Biochemist: The target is 4-hydroxybenzoate synthetase from Gammaproteobacteria, possibly just one domain of it: MSINYESLLIADTKGPGLLKNWLEYQDSLTDKLKAITGNAELERLSQNWSIPNWWDKYVLCIPDKSILQREIVMKNQGIIYWYARSVIPQSCYALKPEFFNRLENESIRNLIFDESSVRRLPILCYPVDQLNLEFHWVKKYISAEYSQMWVRFTELVFQEKSSFYLVEILLPELENLL

The starting minibinder has 71 residues: QSAAYRFLFNLKDYAIRKGDDEIFELYMKLLKKFKSGKLDKIFTEEDLDEVMEILDENDEEKLKEFLKRFV

How does it sit?

Structural biologist: Every structure and outcome here is predicted, with no binding measurements behind it. Two binder helices meet the target. On helix 1, Y5, L8 and F9 gather around target L131, while K12 and I16 reach target H136 and L133. On helix 2, F24, E25 and M28 cover target W54 and Y58, and Y27 hydrogen-bonds to the target's L131 backbone. Binder D21, K32 and K35 form salt bridges with target K57, E6 and D129, respectively.

Biochemist: What is K12I+M28H likely to do to binding in the opening round?

Structural biologist: Likely enhance it greatly, making this the current lead. Binder K12 touched only target H136; isoleucine gives up that hydrogen bond but packs against L131, N132 and H136. H28 keeps methionine's contacts with target S7 and W54, adds L9 and hydrogen-bonds to the S7 backbone. Broader packing may explain the gain, though either substitution could be responsible.

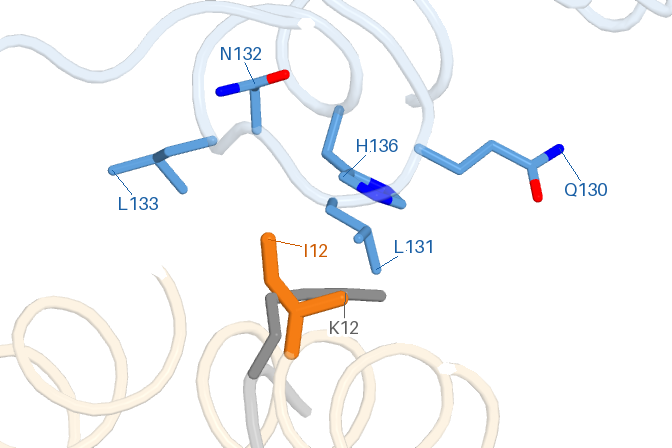
K12I beside target L131, N132 and H136, with the old side chain gray, the new one orange and target residues blue. These views use one predicted model apiece and draw its polar contacts as dashes; the text follows the consensus of the predictions, so the two can differ.

Biochemist: In which direction does F24Y+Y27Q push binding?

Structural biologist: Sharply downward, in the prediction. Y24 packs against target W54 and L133 just as phenylalanine did. Q27, however, loses tyrosine's hydrogen bond to the target's L131 backbone, perhaps because it lacks the reach. That is the more visible loss.

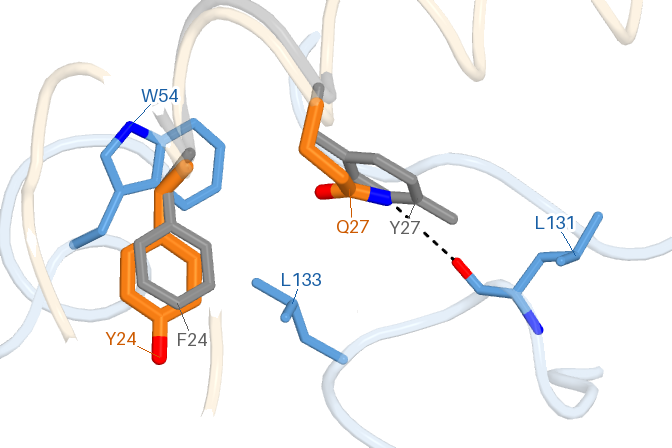
F24Y+Y27Q with target W54, L131 and L133.

Biochemist: Is F9W+I16L likely to hurt the interaction?

Structural biologist: No, it probably stays the same, so the lead stands. The bigger ring at binder position 9 still rests on target Q130. L16 keeps target H136 and loses L133, but binder I12 picks that up, possibly compensating.

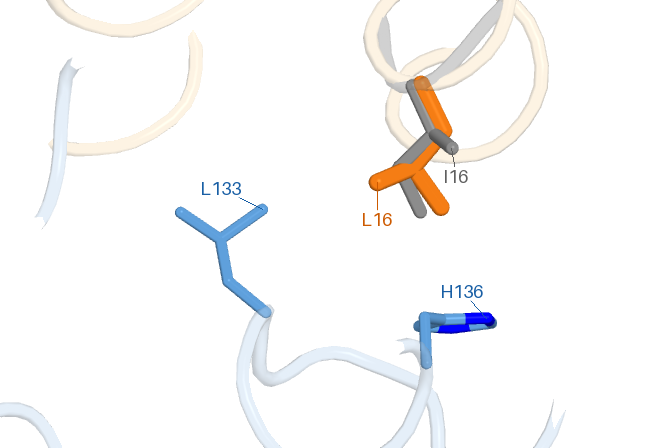
I16L with target L133 and H136.

Biochemist: What should L8F+E25L do to binding?

Structural biologist: Likely diminish it severely. Binder F8 packs on target L131, which leucine only grazed, but binder F34 loses its contact there. L25 cannot make the hydrogen bond that glutamate makes to target W54 in the lead. Either substitution could be costly.

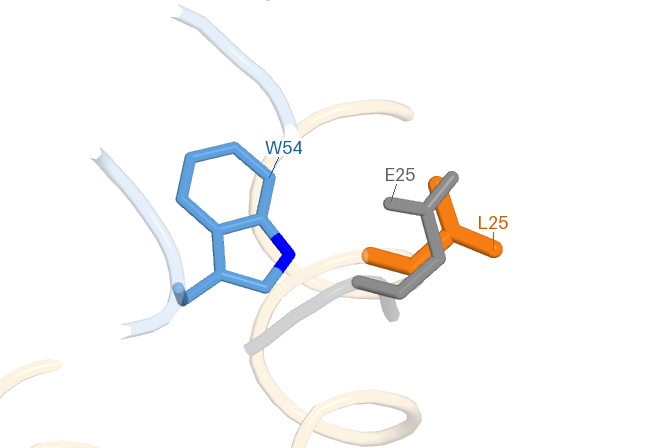
E25L with target W54.

Biochemist: Which way does F9H+E25F move it?

Structural biologist: Nowhere; predicted binding stays put and the lead is unchanged. Binder H9 still lies against target Q130. F25 also forfeits the hydrogen bond, but packs on target W54 and Y58. Aromatic packing may replace that bond in a way leucine could not.

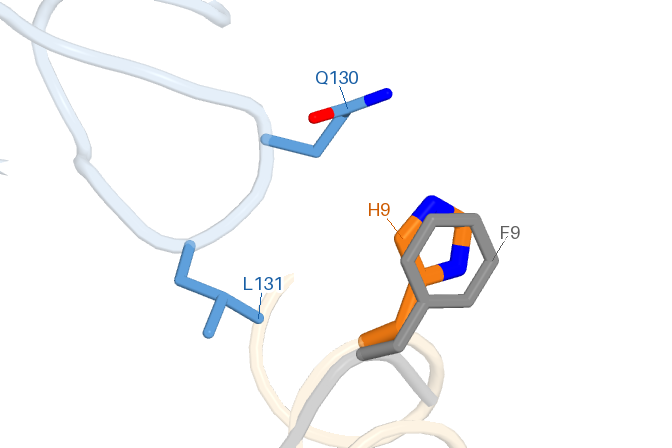
F9H with target Q130 and L131.

Biochemist: Would L31F+K35W hurt?

Structural biologist: Yes, it likely hurts badly. Binder F31 touches the same target leucines, L9 and L131, with added bulk. W35 rests on target A11 and D12 but drops lysine's hydrogen bond to the I10 backbone. It also removes a positive charge near target aspartates, a plausible penalty.

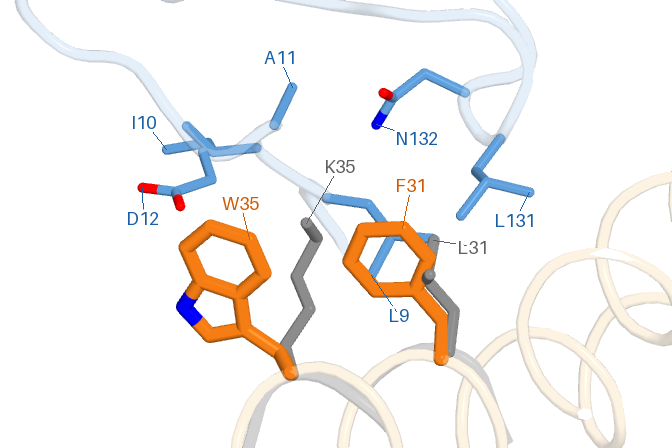
L31F+K35W with target L9, I10, A11, D12 and L131.

Biochemist: What is the likely effect of E25S+K35R?

Structural biologist: Likely enhanced binding, and this becomes the current lead. Binder S25 keeps the hydrogen bond to target W54 with a smaller, neutral side chain. R35 keeps the bond to the target's I10 backbone, and adds packing on A11, a salt bridge with D129 and a hydrogen bond to N132. Arginine's broad charged tip can serve several partners at once, which may explain the gain, though serine could contribute.

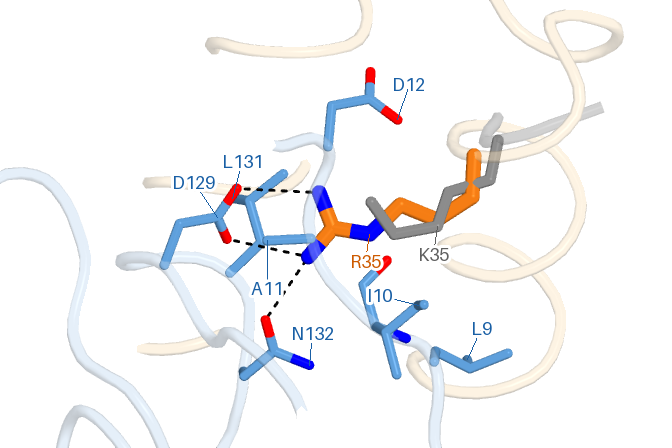
K35R with target I10, A11, D129 and N132.

Biochemist: In which direction does D13S+Y27W push binding?

Structural biologist: Downward, as modelled. Binder D13 only brushed target H136, and serine makes no lasting contact. W27 packs on target W54 instead of bonding to the L131 backbone, and binder L8 and I12 lose L131 too. A large ring alone apparently cannot replace tyrosine and its hydroxyl.

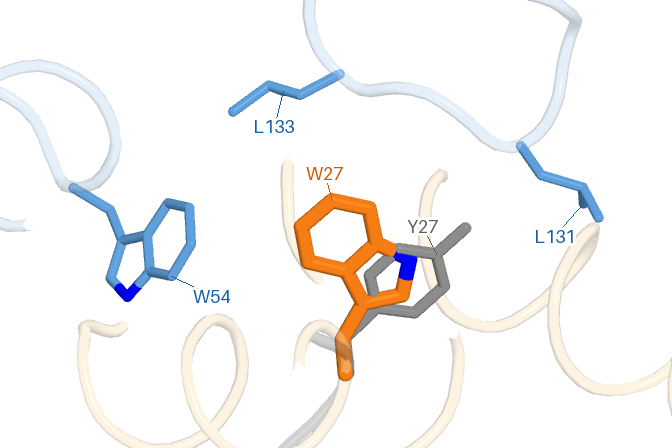
Y27W with target W54, L131 and L133.

Biochemist: Is I12V+D21E likely to do harm?

Structural biologist: No, the interaction probably holds steady, and the lead stays. The shorter binder V12 keeps target H136 but loses L131 and N132. E21 gives up aspartate's packing on target W54 while preserving the salt bridge to K57. Retaining a branched hydrophobe and an acid seems sufficient.

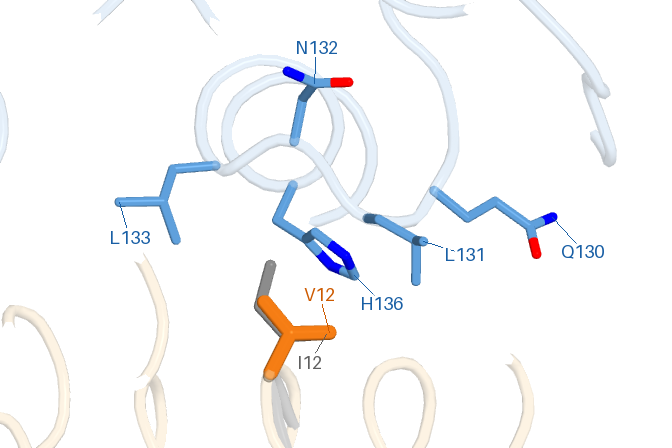
I12V with target L131, N132 and H136.

Biochemist: What is L8Q+D13S likely to do?

Structural biologist: Likely diminish binding. Binder Q8 still touches target L131, and position 13 loses only its faint touch on H136, so the contacts explain little. A polar amide may suit that leucine poorly, but D13S has now appeared in two weaker designs.

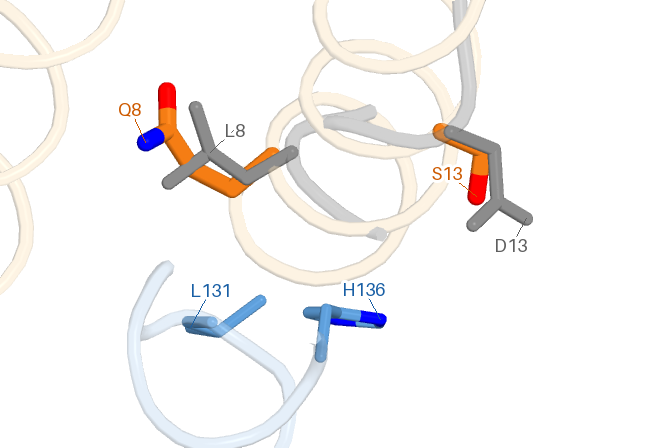
L8Q+D13S with target L131 and H136.

Biochemist: Where does Y27E+R35F take binding?

Structural biologist: Far downward, by prediction, and the binder cannot be placed reliably, so its new contacts are unknown. The pair removes both the tyrosine that bonded to the target's L131 backbone and the arginine that engaged I10, D129 and N132. Losing both may leave it poorly anchored.

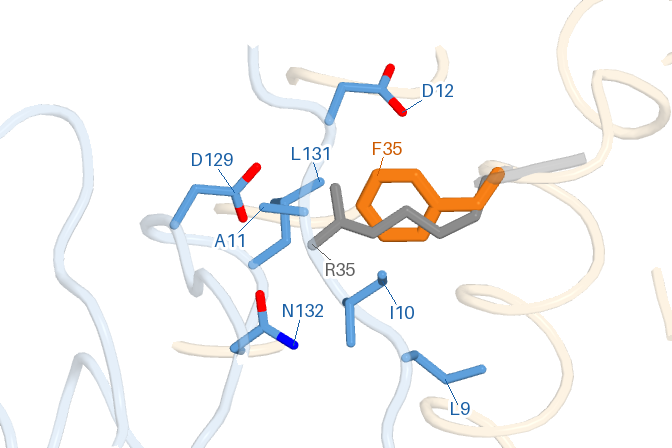
R35F, overlaid on the earlier design's pose, with target I10, A11, D129 and N132.

Biochemist: Does L8H+H28Y hurt the interaction?

Structural biologist: Yes, it likely does. Binder H8 stays on target L131 but is more polar than leucine. Y28 keeps target L9 and W54 and bonds to the L133 backbone, yet loses S7, while binder I12 comes off L131 and N132. The new hydrogen bond may come at the expense of nearby packing.

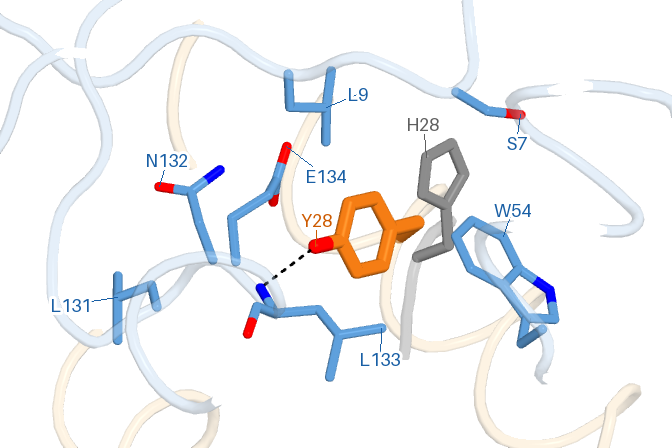
H28Y with target S7, L9, W54 and L133.

Biochemist: What might Y5F+L8M do to binding?

Structural biologist: Likely nothing, so neither is kept. Both binder positions still pack on target L131, and F5 also touches Q130. The hydroxyl at position 5 looks dispensable, and methionine seems a fair stand-in for leucine, being nonpolar and flexible.

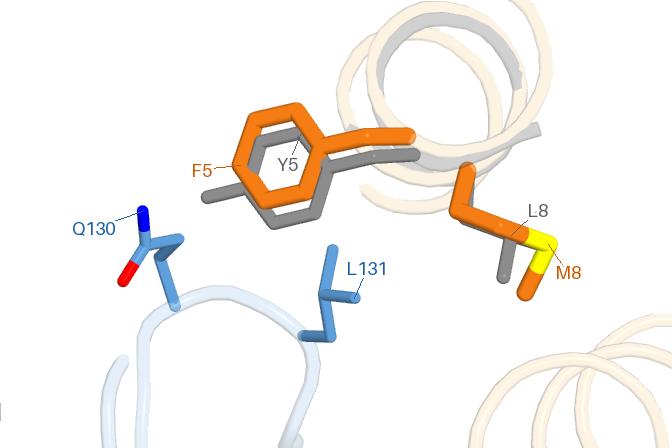
Y5F+L8M with target Q130 and L131.

Biochemist: Which way does I12G+D21M push it?

Structural biologist: Steeply downward, the prediction says. Glycine loses isoleucine's packing on target L131, N132 and H136, and tends to destabilize helices. Binder M21 lies against target N53, W54 and K57 but cannot form the salt bridge. This pair discards both features that valine and glutamate preserved.

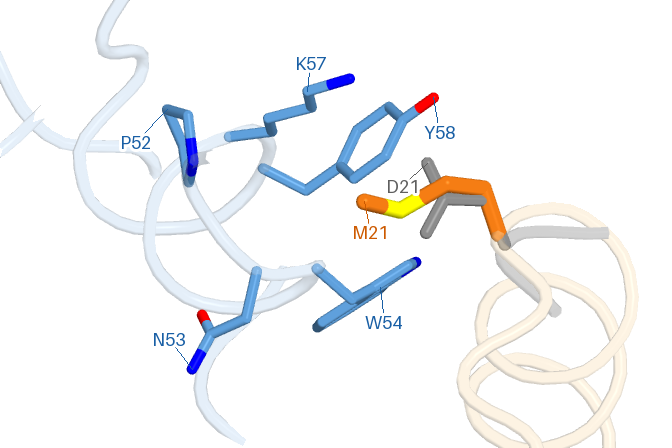
D21M with target N53, W54 and K57.

Biochemist: Is F34R+R35F likely to hurt?

Structural biologist: Yes, weaker binding is expected. Binder R34 scarcely reaches target L131, where phenylalanine packed. F35 merely rests on target D12, without arginine's salt bridge and hydrogen bonds. The swap apparently leaves both the ring and the charge away from suitable partners.

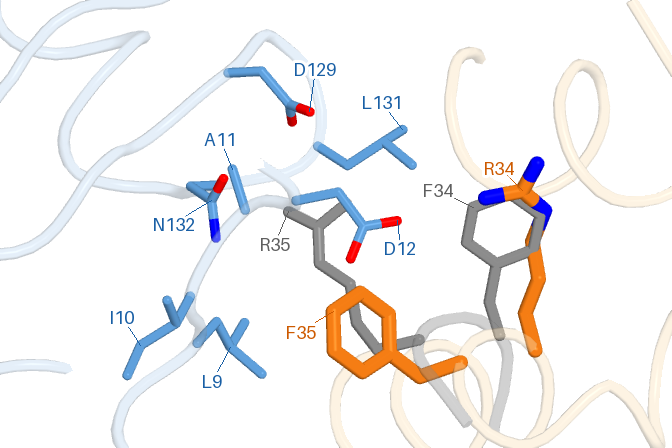
F34R+R35F with target I10, D12, D129, L131 and N132.

Biochemist: What is I16Q+L31H likely to do?

Structural biologist: Likely diminish binding. Binder Q16 keeps target H136 but loses L133. H31 still touches target L9 and L131, putting a polar ring against nonpolar side chains, probably a poorer match. Binder R35 also loses target A11 and N132, though it gains a salt bridge with D12.

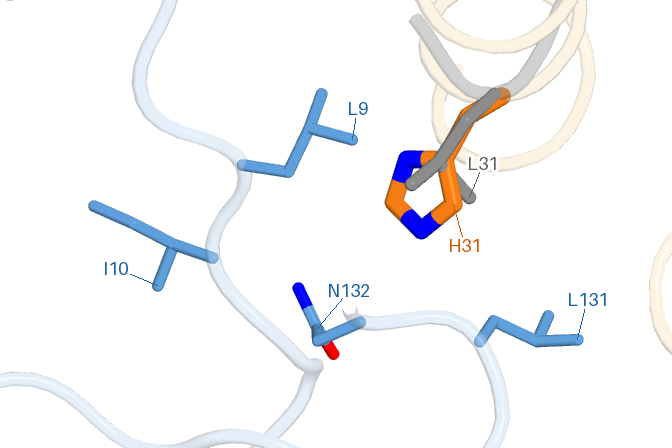
L31H with target L9 and L131.

Biochemist: In which direction does S25E+H28M move binding?

Structural biologist: Downward, as computed. Both binder positions revert to their starting residues. E25 now hardly meets target W54, losing serine's hydrogen bond, while M28 packs on target S7, L9 and W54 as histidine did. So at least one of the earlier substitutions at these positions appears to matter.

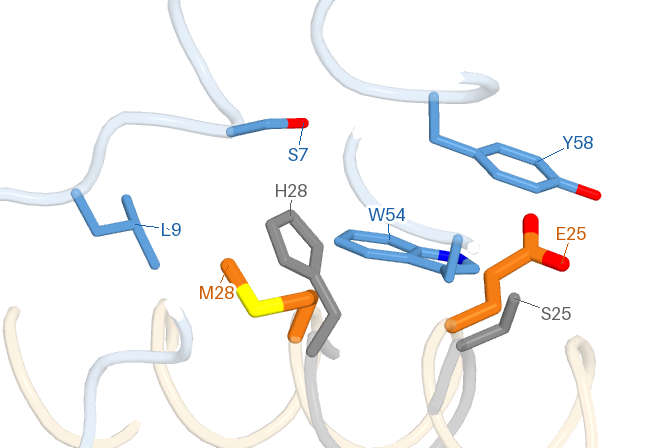
S25E+H28M with target S7, L9 and W54.

Biochemist: Would L8D+I16L harm the interaction?

Structural biologist: Yes, it likely would. Binder D8 still touches target L131, placing a charge against a hydrophobic side chain. L16 again keeps target H136 and loses L133. Since I16L was tolerated in an earlier pairing, aspartate is the likelier cause.

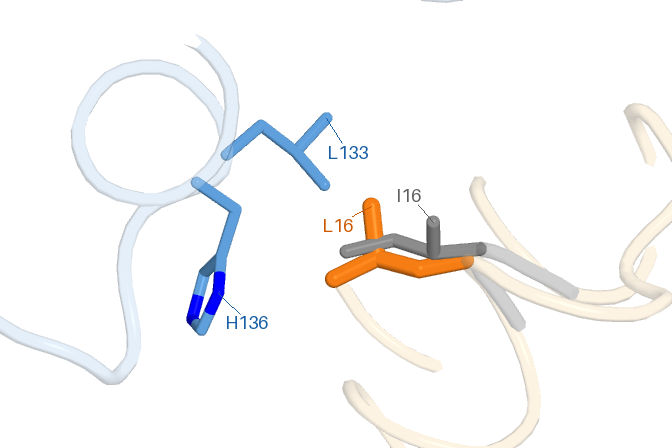
I16L with target L133 and H136.

Biochemist: Which design is best overall?

Structural biologist: The one carrying K12I+E25S+M28H+K35R. It is predicted to bind far better than the start, with a confidently modelled interface: QSAAYRFLFNLIDYAIRKGDDEIFSLYHKLLKKFRSGKLDKIFTEEDLDEVMEILDENDEEKLKEFLKRFV

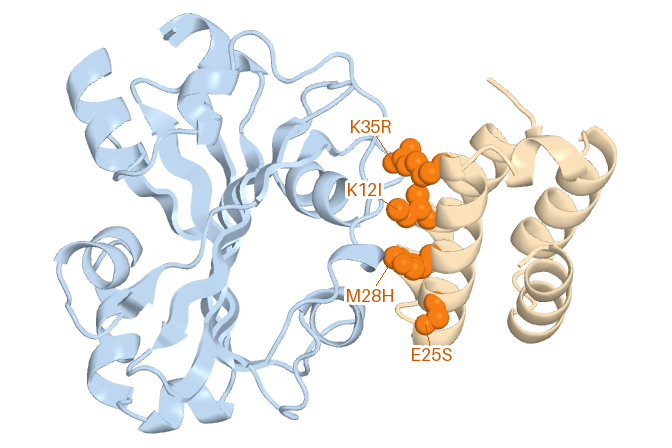
The final complex, with the target pale blue, the binder pale orange and side chains that differ from the start as orange spheres.

Biochemist: What does this target want from a binder?

Structural biologist: Substitutions came in pairs, so individual preferences are inferences. The predictions favor nonpolar packing around target L131 from binder positions 5, 8, 12, 31 and 34, with leucine or methionine at 8, isoleucine or valine at 12, and leucine at 31. Binder I16 and F24 cover target L133, and H28 fits against target S7, L9 and W54.

Around that packing, they favor tyrosine at binder position 27 for the target's L131 backbone, arginine at 35 for I10, D129 and N132, an acid at 21 for K57, and serine at 25 for W54. Binder position 9 tolerates several aromatic rings. The predictions argue against polar residues at 8, glycine at 12, serine at 13, rings at 31 or 35, and replacing Y27.